Biochemist: Here are the two chains. The target is the chemoreceptor zinc-binding domain-containing protein from Persephonella sp., and the binder is a nanobody.
Target sequence: MKNENEILNEIDIYISYHLICLNKLIKAFNGKTKPELTDCHSCPFGKKFNELKNINHLSAKIKTFINEIDNIHCDFHHVTYTASKEGLSWEKLEKLNKISDLLVLKLLKLKMIIKNSN
Starting binder sequence: QVQLVESGGGLAQAGGSLRLSCAASGRGFGIIIYAWFRQPPGKEREFVAAGFSIGNITYYADSVKGRFTISRDNAKNTVYLQMNSLKPEDTAVYYCAARSRDGDDEGAVRTYWGQGTQVTVSS

The two are predicted to dock like this:
């Protein structure tokens, strides 16, 4: 059974998954190639984070953060899909940055919440 | 509150180089995305280049790709645009833009614009 300390140790991995995905996306647009598009729960970040939603013994506060992070990550995939159809504009760059910054911020806050509950 | 001030504009010959700087000042949180825009005479403002603070990710308009380089010095809180192989069509007022956190809350992110610096490229 995954516990809070195991989640704490994985948060840096989740941040890394997102940053790798973001870098690949922007490189594809810079190079005029097709970005890899997946469902938000089929990518490495999404698979791992979706599993966290099923852990019953977590506090309500932690569960709330997990659900928020999952929603933010799915928003990132939605914007990526839209950009693949419409092209990457400043508006979409700004939106991808906003979502990515928020995602990382929420992950770091989750890390602090878990640390403080110990 | 962030204030952006561009500098480094001026007159250049075709084929020459210029380096623009955009200094961020005032009470602000770290810059999370930065960009350069330009407004050619009689035309609308257009995107030039952007960089994400996370991952050192950059993106360029097709018209400047391979000639211009956007970069940031985190210690000086300054954004640069290195412009090489300048062409007369690069003549414009160049504007710096940045989004910065204004506090520790996710809702405190704001976009700031500089006043612009003139770049003129003669043939």
């Amino acid at each position: 059974m995954k516990n809070e300390n195991e989640i704490l140790n994985e948060i840096d991995i989740y941040i890394s998954y997102h940053l790798i995905c973001l870098n690949k996306l922007i490189k594809a647009f810079n190079g005029k190639t097709k970005p890899e598009l997946t469902d938000c729960h089929s990518c490495p970040f999404g698979k791992k984070f979706n599993e966290l939603k099923n852990i019953n013994h977590l506090s309500a506060k932690i569960k709330t953060f997990i659900n928020e992070i999952d929603n933010i990550h799915c928003d990132f995939h939605h914007v990526t899909y839209t950009a693949s159809k419409e092209g990457l504009s400043w508006e979409k760059l700004e939106k991808l940055n906003k979502i990515s910054d928020l995602l990382v911020l929420k992950l770091l806050k989750l890390k602090m919440i878990i640390k403080n509950s110990n | 509150q962030v204030q952006l001030v561009e500098s480094g504009g001026g007159l250049a010959q075709a084929g020459g180089s210029l380096r623009l700087s955009c200094a961020a000042s005032g009470r602000g949180f770290g810059i999370i995305i930065y960009a350069w825009f330009r407004q050619p005479p009689g035309k609308e403002r257009e995107f030039v280049a952007a960089g994400f603070s996370i991952g050192n990710i950059t993106y360029y308009a097709d018209s400047v790709k391979g000639r211009f380089t956007i970069s940031r010095d985190n210690a000086k809180n300054t954004v640069y645009l290195q412009m090489n192989s300048l062409k007369p069509e690069d003549t414009a007022v160049y504007y710096c833009a940045a989004r910065s956190r204004d506090g520790d809350d996710e809702g405190a992110v704001r976009t700031y614009w500089g006043q612009g610096t003139q770049v003129t490229v003669s043939s």
Residues are numbered sequentially along each chain as shown, not by an antibody scheme. What does the site look like?

Structural biologist: It is mostly helical, with a greasy strip flanked by polar and charged residues. On the target, Leu19, Leu22, Ile26, Phe29, Trp90 and Leu93 supply the grease, while Asn30, Glu94, Asn97 and Asp101 offer hydrogen bonds or charge. In the starting binder, CDR1 and two framework phenylalanines, Phe37 and Phe47, gather around target Trp90. CDR2 covers the strip from Leu19 to Leu93, and CDR3 brings arginines to Glu94 and Asp101. All of this, structures and outcomes alike, is estimated by computer from predicted interfaces; nothing has been measured.

Biochemist: The first variant carries three mutations: Ile32→Val in CDR1, plus Phe52→Met and Tyr59→Pro in CDR2. How does it fare against the parent?

Structural biologist: It is strongly disfavored by the calculation, so the parent stays. In the parent, Ile32 makes a backbone hydrogen bond to target Asn97 and its side chain rests on Asp101. Phe52 sits against Leu22, Leu93 and Asn97, and Tyr59 covers Ile26, Phe29, Asn30, Leu88 and Leu93. The variant has no placement on the target that the model trusts. Losing two aromatic side chains from a greasy surface may be the reason, but the three mutations can't be separated.

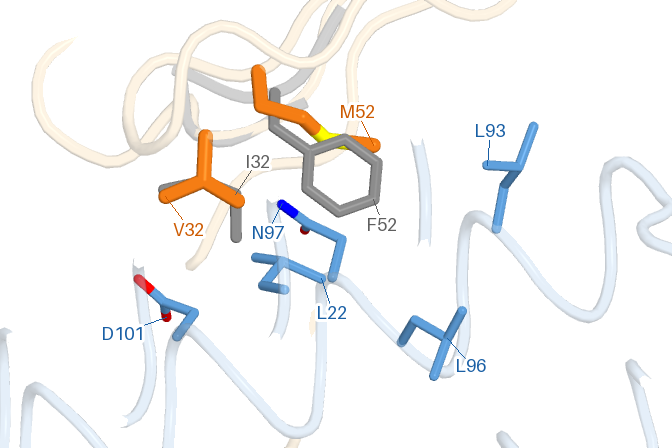
Phe52→Met and Ile32→Val, with the variant laid onto the parent's pose: old side chains in gray, new ones in orange, and target residues Leu22, Leu93, Leu96, Asn97 and Asp101 in blue. These views use one predicted model apiece and draw its polar contacts as dashes; the text counts only contacts that most of the models share.

Biochemist: Next, on the same parent: Ile33→His and Ala35→Pro in CDR1, with Ile57→Leu in CDR2.

Structural biologist: This variant is disfavored, and the parent is kept. Ile33 lies against target Trp90 and Asn97, Ala35 also touches Trp90, and Ile57 fills in against Leu22, Asn23 and Ile26. With the mutations in place, the predicted binding mode is no longer reliable. Polar His33 is probably a poor match for the face of Trp90, though Pro35 or Leu57 could equally be to blame.

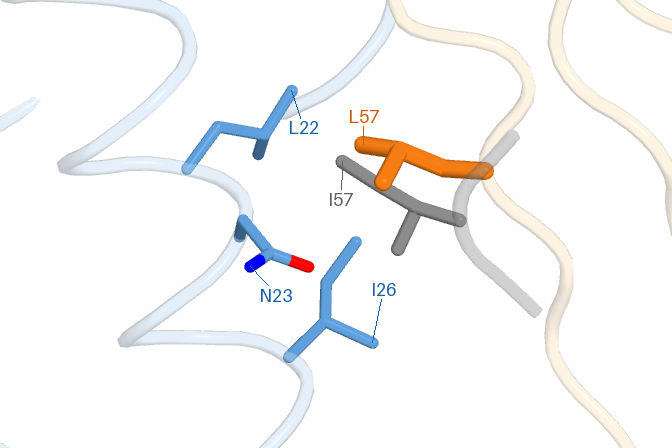
Ile57→Leu beside target residues Leu22, Asn23 and Ile26.

Biochemist: What about Ile32→Met in CDR1 together with Ile57→Val in CDR2?

Structural biologist: The calculation favors this pair, and it becomes the new parent. Met32 keeps the backbone hydrogen bond to target Asn97 and the contact with Asp101. Val57 still reaches Leu22, Asn23 and Ile26. Nearby, the unchanged Ile33 now also touches Leu93. Those contacts are nearly the same as before, so they don't explain much of the gain, and the pair has to share the credit.

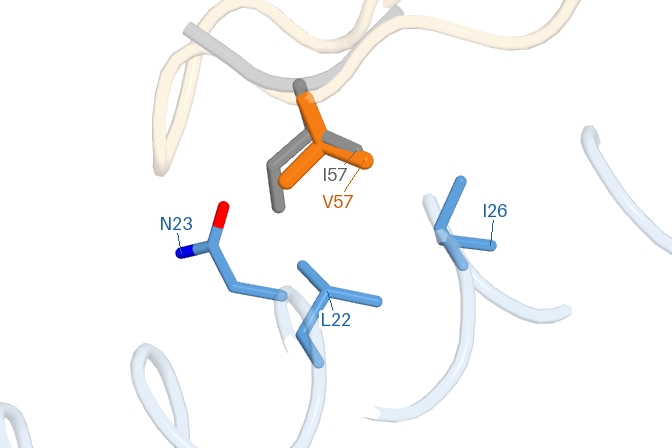
Ile57→Val beside target residues Leu22, Asn23 and Ile26.

Biochemist: On that new parent, take Thr58→Ile in CDR2 with Arg99→Ala and Arg101→His in CDR3.

Structural biologist: Strongly disfavored; the parent doesn't change. Thr58 makes a backbone hydrogen bond to target Asn30. Arg99 lies along Glu94 and forms a salt bridge with it, while Arg101 pairs with Asp101. The variant gives no dependable pose. A likely factor is lost positive charge opposite two acidic residues, since Ala99 has none and His101 at most a partial one. Ile58 is not cleared, however.

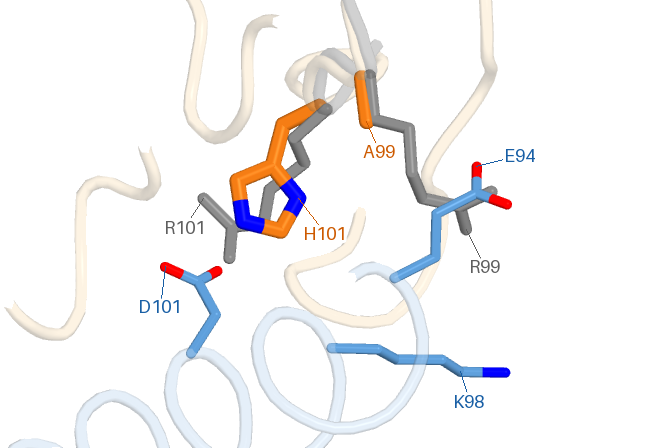
Arg99→Ala and Arg101→His, with the variant laid onto the parent's pose, near target residues Glu94, Lys98 and Asp101.

Biochemist: Now a single mutation in CDR1: Ile33→Leu.

Structural biologist: It is favored by the calculation and is carried forward. Ile33 touches target Trp90, Leu93 and Asn97; Leu33 keeps Trp90 and Asn97 but exchanges Leu93 for Glu94. The surroundings shift too. Arg99 gains a hydrogen bond to Asn97, Phe52 reaches Ile26, and Ile54 trades Leu22 for Val104, while Glu106 gives up a salt bridge with target Lys106. Leucine is as greasy as isoleucine but branches differently, which may let it settle better beside Trp90.

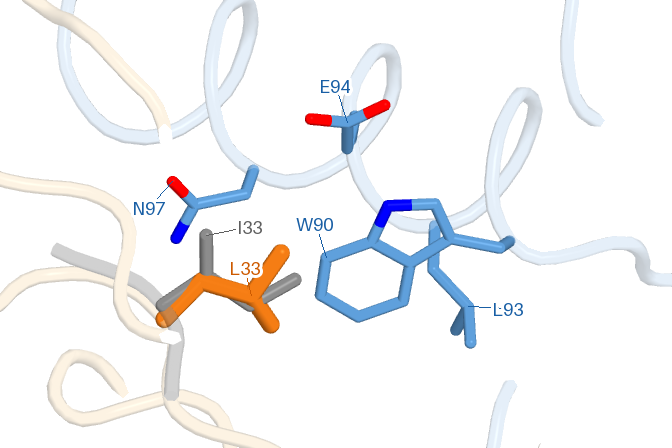
Ile33→Leu beside target residues Trp90, Leu93, Glu94 and Asn97.

Biochemist: With Leu33 in the parent, consider three CDR2 mutations: Phe52→Asn, Val57→Gly and Tyr59→Arg.

Structural biologist: The calculation strongly disfavors them, so the parent holds. Phe52 covers target Leu22, Ile26, Leu93, Leu96 and Asn97. Val57 touches Asn23 and Ile26, and Tyr59 spans Ile26, Phe29, Asn30, Leu88 and Leu93. After the change, the model can't settle on a binding mode. The variant swaps greasy or aromatic side chains for a polar one, a bare glycine and a charged one, a poor trade on this strip. Which swap hurts most is unknown.

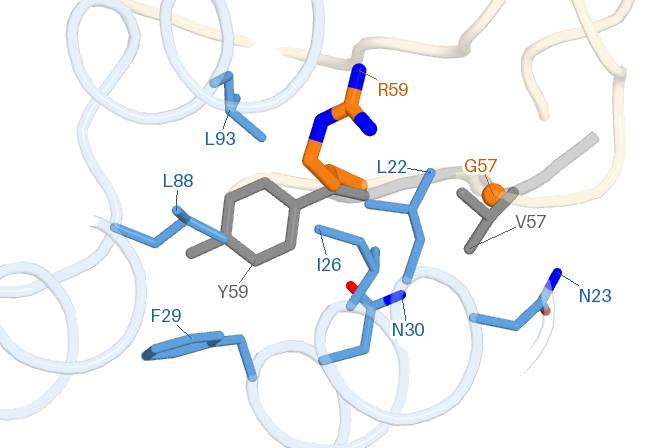
Tyr59→Arg and Val57→Gly, with the variant laid onto the parent's pose, near target residues Leu22, Asn23, Ile26, Phe29, Asn30, Leu88 and Leu93.

Biochemist: Can we look at position 59 by itself, with Tyr59→Asp?

Structural biologist: That mutation alone is strongly disfavored, and the parent remains. Tyr59 lies across target Ile26, Phe29, Asn30, Leu88 and Leu93. With Asp59, confidence in the pose disappears. Here the effect belongs to one position. The natural inference is that a small, negatively charged side chain can't replace a broad aromatic one among so many greasy neighbors.

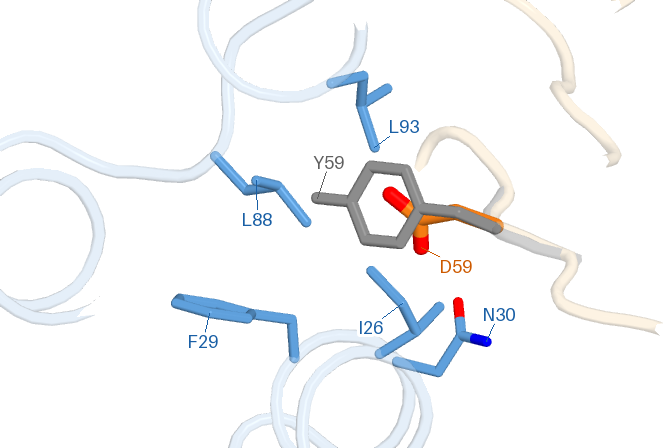
Tyr59→Asp, with the variant laid onto the parent's pose, near target residues Ile26, Phe29, Asn30, Leu88 and Leu93.

Biochemist: Another triple: Phe52→Met and Tyr59→Lys in CDR2, with Arg99→Phe in CDR3.

Structural biologist: Strongly disfavored again, with no change of parent. Phe52 and Tyr59 hold the greasy contacts just described. In this parent, Arg99 hydrogen-bonds to target Asn97, lies along Lys98 and forms a salt bridge with Asp101. None of this is retained in a trustworthy pose. Lys59 keeps some length but lacks the aromatic ring, which may matter here, though Met52 and Phe99 are confounded with it.

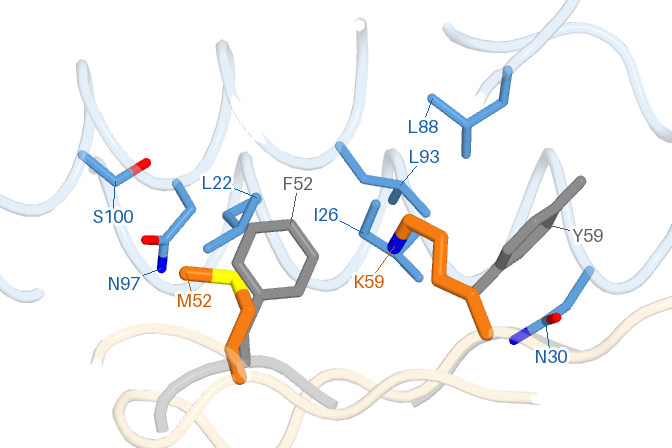
Tyr59→Lys and Phe52→Met, with the variant laid onto the parent's pose, near target residues Leu22, Ile26, Asn30, Leu88, Leu93, Asn97 and Ser100.

Biochemist: Then isolate the CDR3 arginine: Arg99→Leu.

Structural biologist: On its own, it is strongly disfavored, and the parent is retained. Arg99 has its hydrogen bond to target Asn97, its contact with Lys98 and its salt bridge with Asp101. Leu99 has none of these; it lands against Ile15 instead, in a different predicted binding pose. Leucine can neither carry charge nor hydrogen-bond through its side chain, so the loss of that polar anchoring is a reasonable explanation.

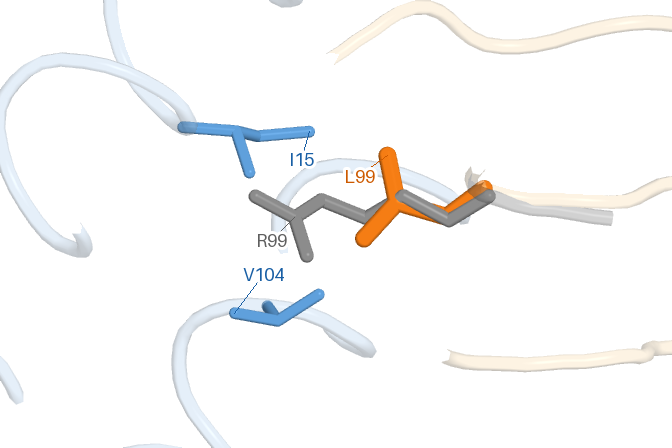
Arg99→Leu, with the old binder laid onto the new pose, near target residues Ile15 and Val104.

Biochemist: Further along CDR3, what does Gly103→Glu do?

Structural biologist: Almost nothing: the calculation is indifferent to it, and the parent is left as it was. Gly103 has no steady contact with the target, and neither does Glu103. A side chain that meets nothing on the target would be expected to matter little, even when it adds a charge.

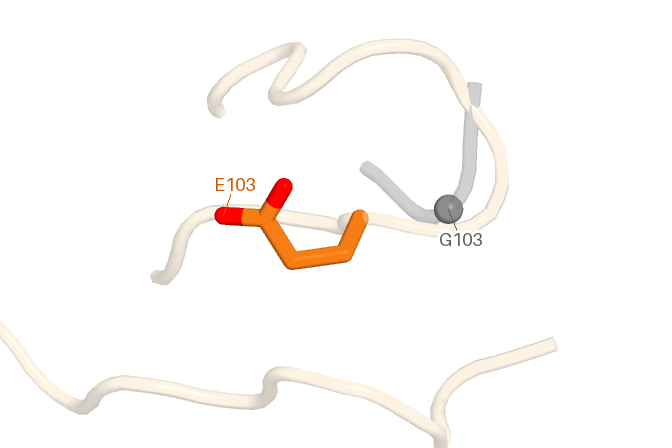
Gly103→Glu, with the old binder laid onto the new pose; no target residue is close enough to be drawn.

Biochemist: Back in CDR1, how does Met32→Leu compare?

Structural biologist: It comes out level with the parent, neither favored nor disfavored, so Met32 stays. Both side chains rest on target Asp101, and both residues make the backbone hydrogen bond to Asn97. The salt bridge to Asp101 passes from Arg99 to Arg101. Met and Leu are both greasy and similar in size, which fits the even result.

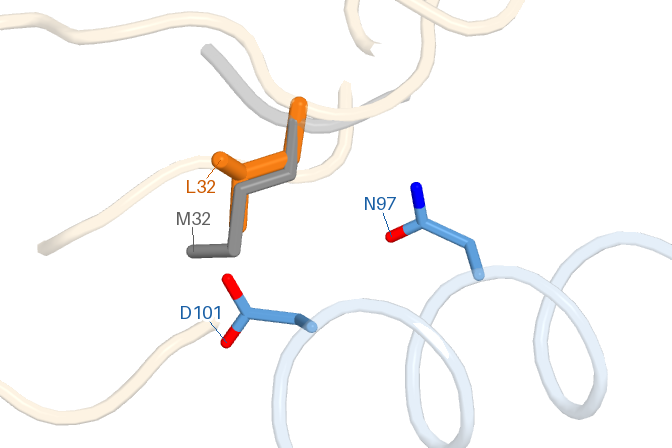
Met32→Leu beside target residues Asn97 and Asp101.

Biochemist: Now three CDR3 mutations at once: Glu106→Pro, Gly107→Leu and Val109→Thr.

Structural biologist: The calculation favors this set, and it becomes the parent. None of the three original residues has a steady contact with the target. Afterwards, Leu107 sits against target Leu105, Pro106 just grazes that same leucine, and Thr109 comes only marginally close to Lys98. Phe52 gives up its contact with Ile26. The new greasy contact at Leu105 may account for the gain, but the mutations were never tested apart.

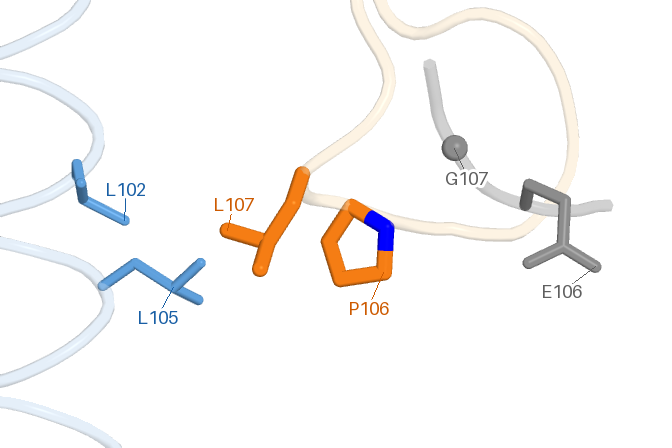
Gly107→Leu and Glu106→Pro, with the old binder laid onto the new pose, near target residues Leu102 and Leu105.

Biochemist: On this updated parent, try Leu33→Met in CDR1 with Tyr59→Asn in CDR2.

Structural biologist: The pair is strongly disfavored, so the parent stands. Met33 keeps target Trp90, Glu94 and Asn97 and adds Leu93. Asn59 hydrogen-bonds to Asn30 and still touches Leu93, but it loses Phe29 and Leu88. Elsewhere, Ile54 loses Val104, Val57 loses Asn23, and Tyr60 loses its backbone hydrogen bond to Asn30. The shrunken contact at position 59 is the likelier weakness, yet the surviving contacts don't fully explain so large a drop.

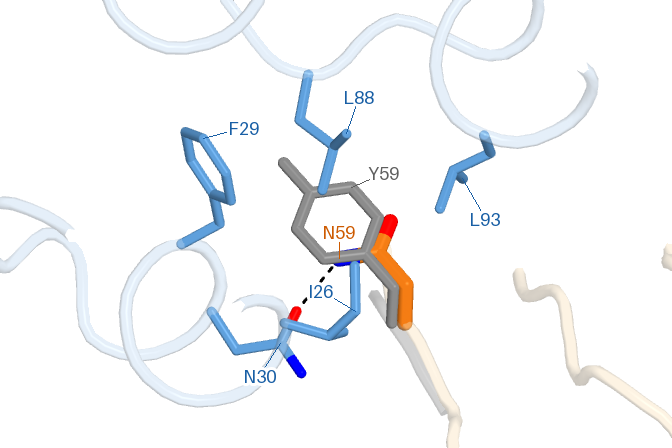
Tyr59→Asn beside target residues Ile26, Phe29, Asn30, Leu88 and Leu93.

Biochemist: And Leu33→Glu in CDR1 with Phe52→Thr and Tyr59→Val in CDR2?

Structural biologist: Strongly disfavored, and the parent carries on. Leu33 touches target Trp90, Glu94 and Asn97. Phe52 covers Leu22, Leu93, Leu96 and Asn97, and Tyr59 covers Phe29, Asn30, Leu88 and Leu93. No convincing pose remains. Glu33 would put a negative charge near Glu94, a plausible source of repulsion, but the two lost aromatics may matter as much.

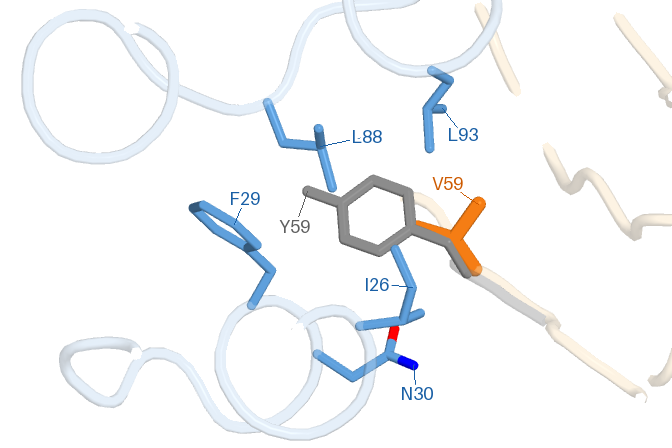
Tyr59→Val, with the variant laid onto the parent's pose, near target residues Ile26, Phe29, Asn30, Leu88 and Leu93.

Biochemist: One more triple: Met32→Asn in CDR1, Phe52→Gly in CDR2 and Arg99→Asn in CDR3.

Structural biologist: It is strongly disfavored by the calculation, and the parent is unchanged. Met32 makes its backbone hydrogen bond to target Asn97, Phe52 covers the leucines, and Arg99 reaches Asn97, Lys98 and Asp101. The variant's pose can't be relied on. Asn99 is polar but uncharged, so it can't restore the salt bridge to Asp101; the shares of Asn32 and Gly52 remain unknown.

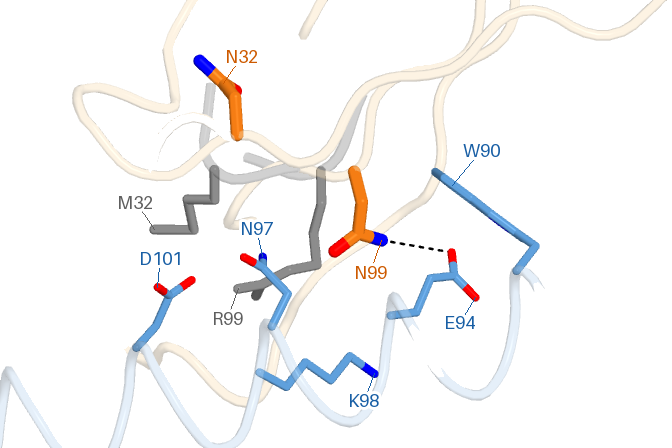
Arg99→Asn and Met32→Asn near target residues Trp90, Glu94, Asn97, Lys98 and Asp101.

Biochemist: So which design finishes as the best?

Structural biologist: The current parent, which carries Ile32→Met, Ile33→Leu, Ile57→Val, Glu106→Pro, Gly107→Leu and Val109→Thr. The calculation strongly favors it over the starting design, with a confident predicted interface.
Final binder sequence: QVQLVESGGGLAQAGGSLRLSCAASGRGFGIMLYAWFRQPPGKEREFVAAGFSIGNVTYYADSVKGRFTISRDNAKNTVYLQMNSLKPEDTAVYYCAARSRDGDDPLATRTYWGQGTQVTVSS

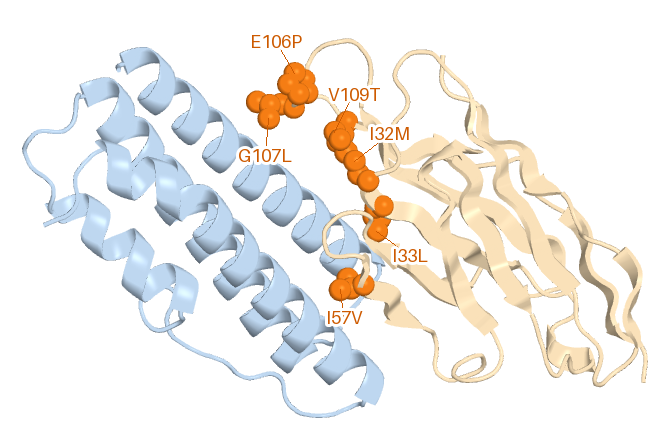
The whole final complex, with the target in pale blue, the binder in pale orange and the side chains that differ from the start as orange spheres.

Biochemist: What, then, does this target want from a binder?

Structural biologist: The predictions favor a broad greasy surface with a few well-placed charges. Position 59 wants a large aromatic: every replacement for Tyr59 is strongly disfavored, and Asp59 fails alone. Position 99 wants arginine, near target Asn97 and Asp101; Leu99 fails alone, and Ala, Phe and Asn fail in combinations.

Phe52 looks important against the target leucines, but its replacements were always tested with others, so that lesson is tentative. Position 33 suits a greasy side chain, with leucine favored over isoleucine beside Trp90; His and Glu appear only in disfavored combinations. At 32, Met and Leu are equivalent. Val57 belongs to a favored pair, while Leu57 and Gly57 appear only in disfavored groups.

In CDR3, Gly103 tolerates change, and a greasy residue at 107 may help by meeting Leu105. Framework Asp62, paired with target Lys32, and Lys65, whose side chain hydrogen-bonds to the backbone of Asn30, are untested but worth keeping. Above all, the predictions advise against putting charge or small side chains where Tyr59 sits, or removing the charge of Arg99.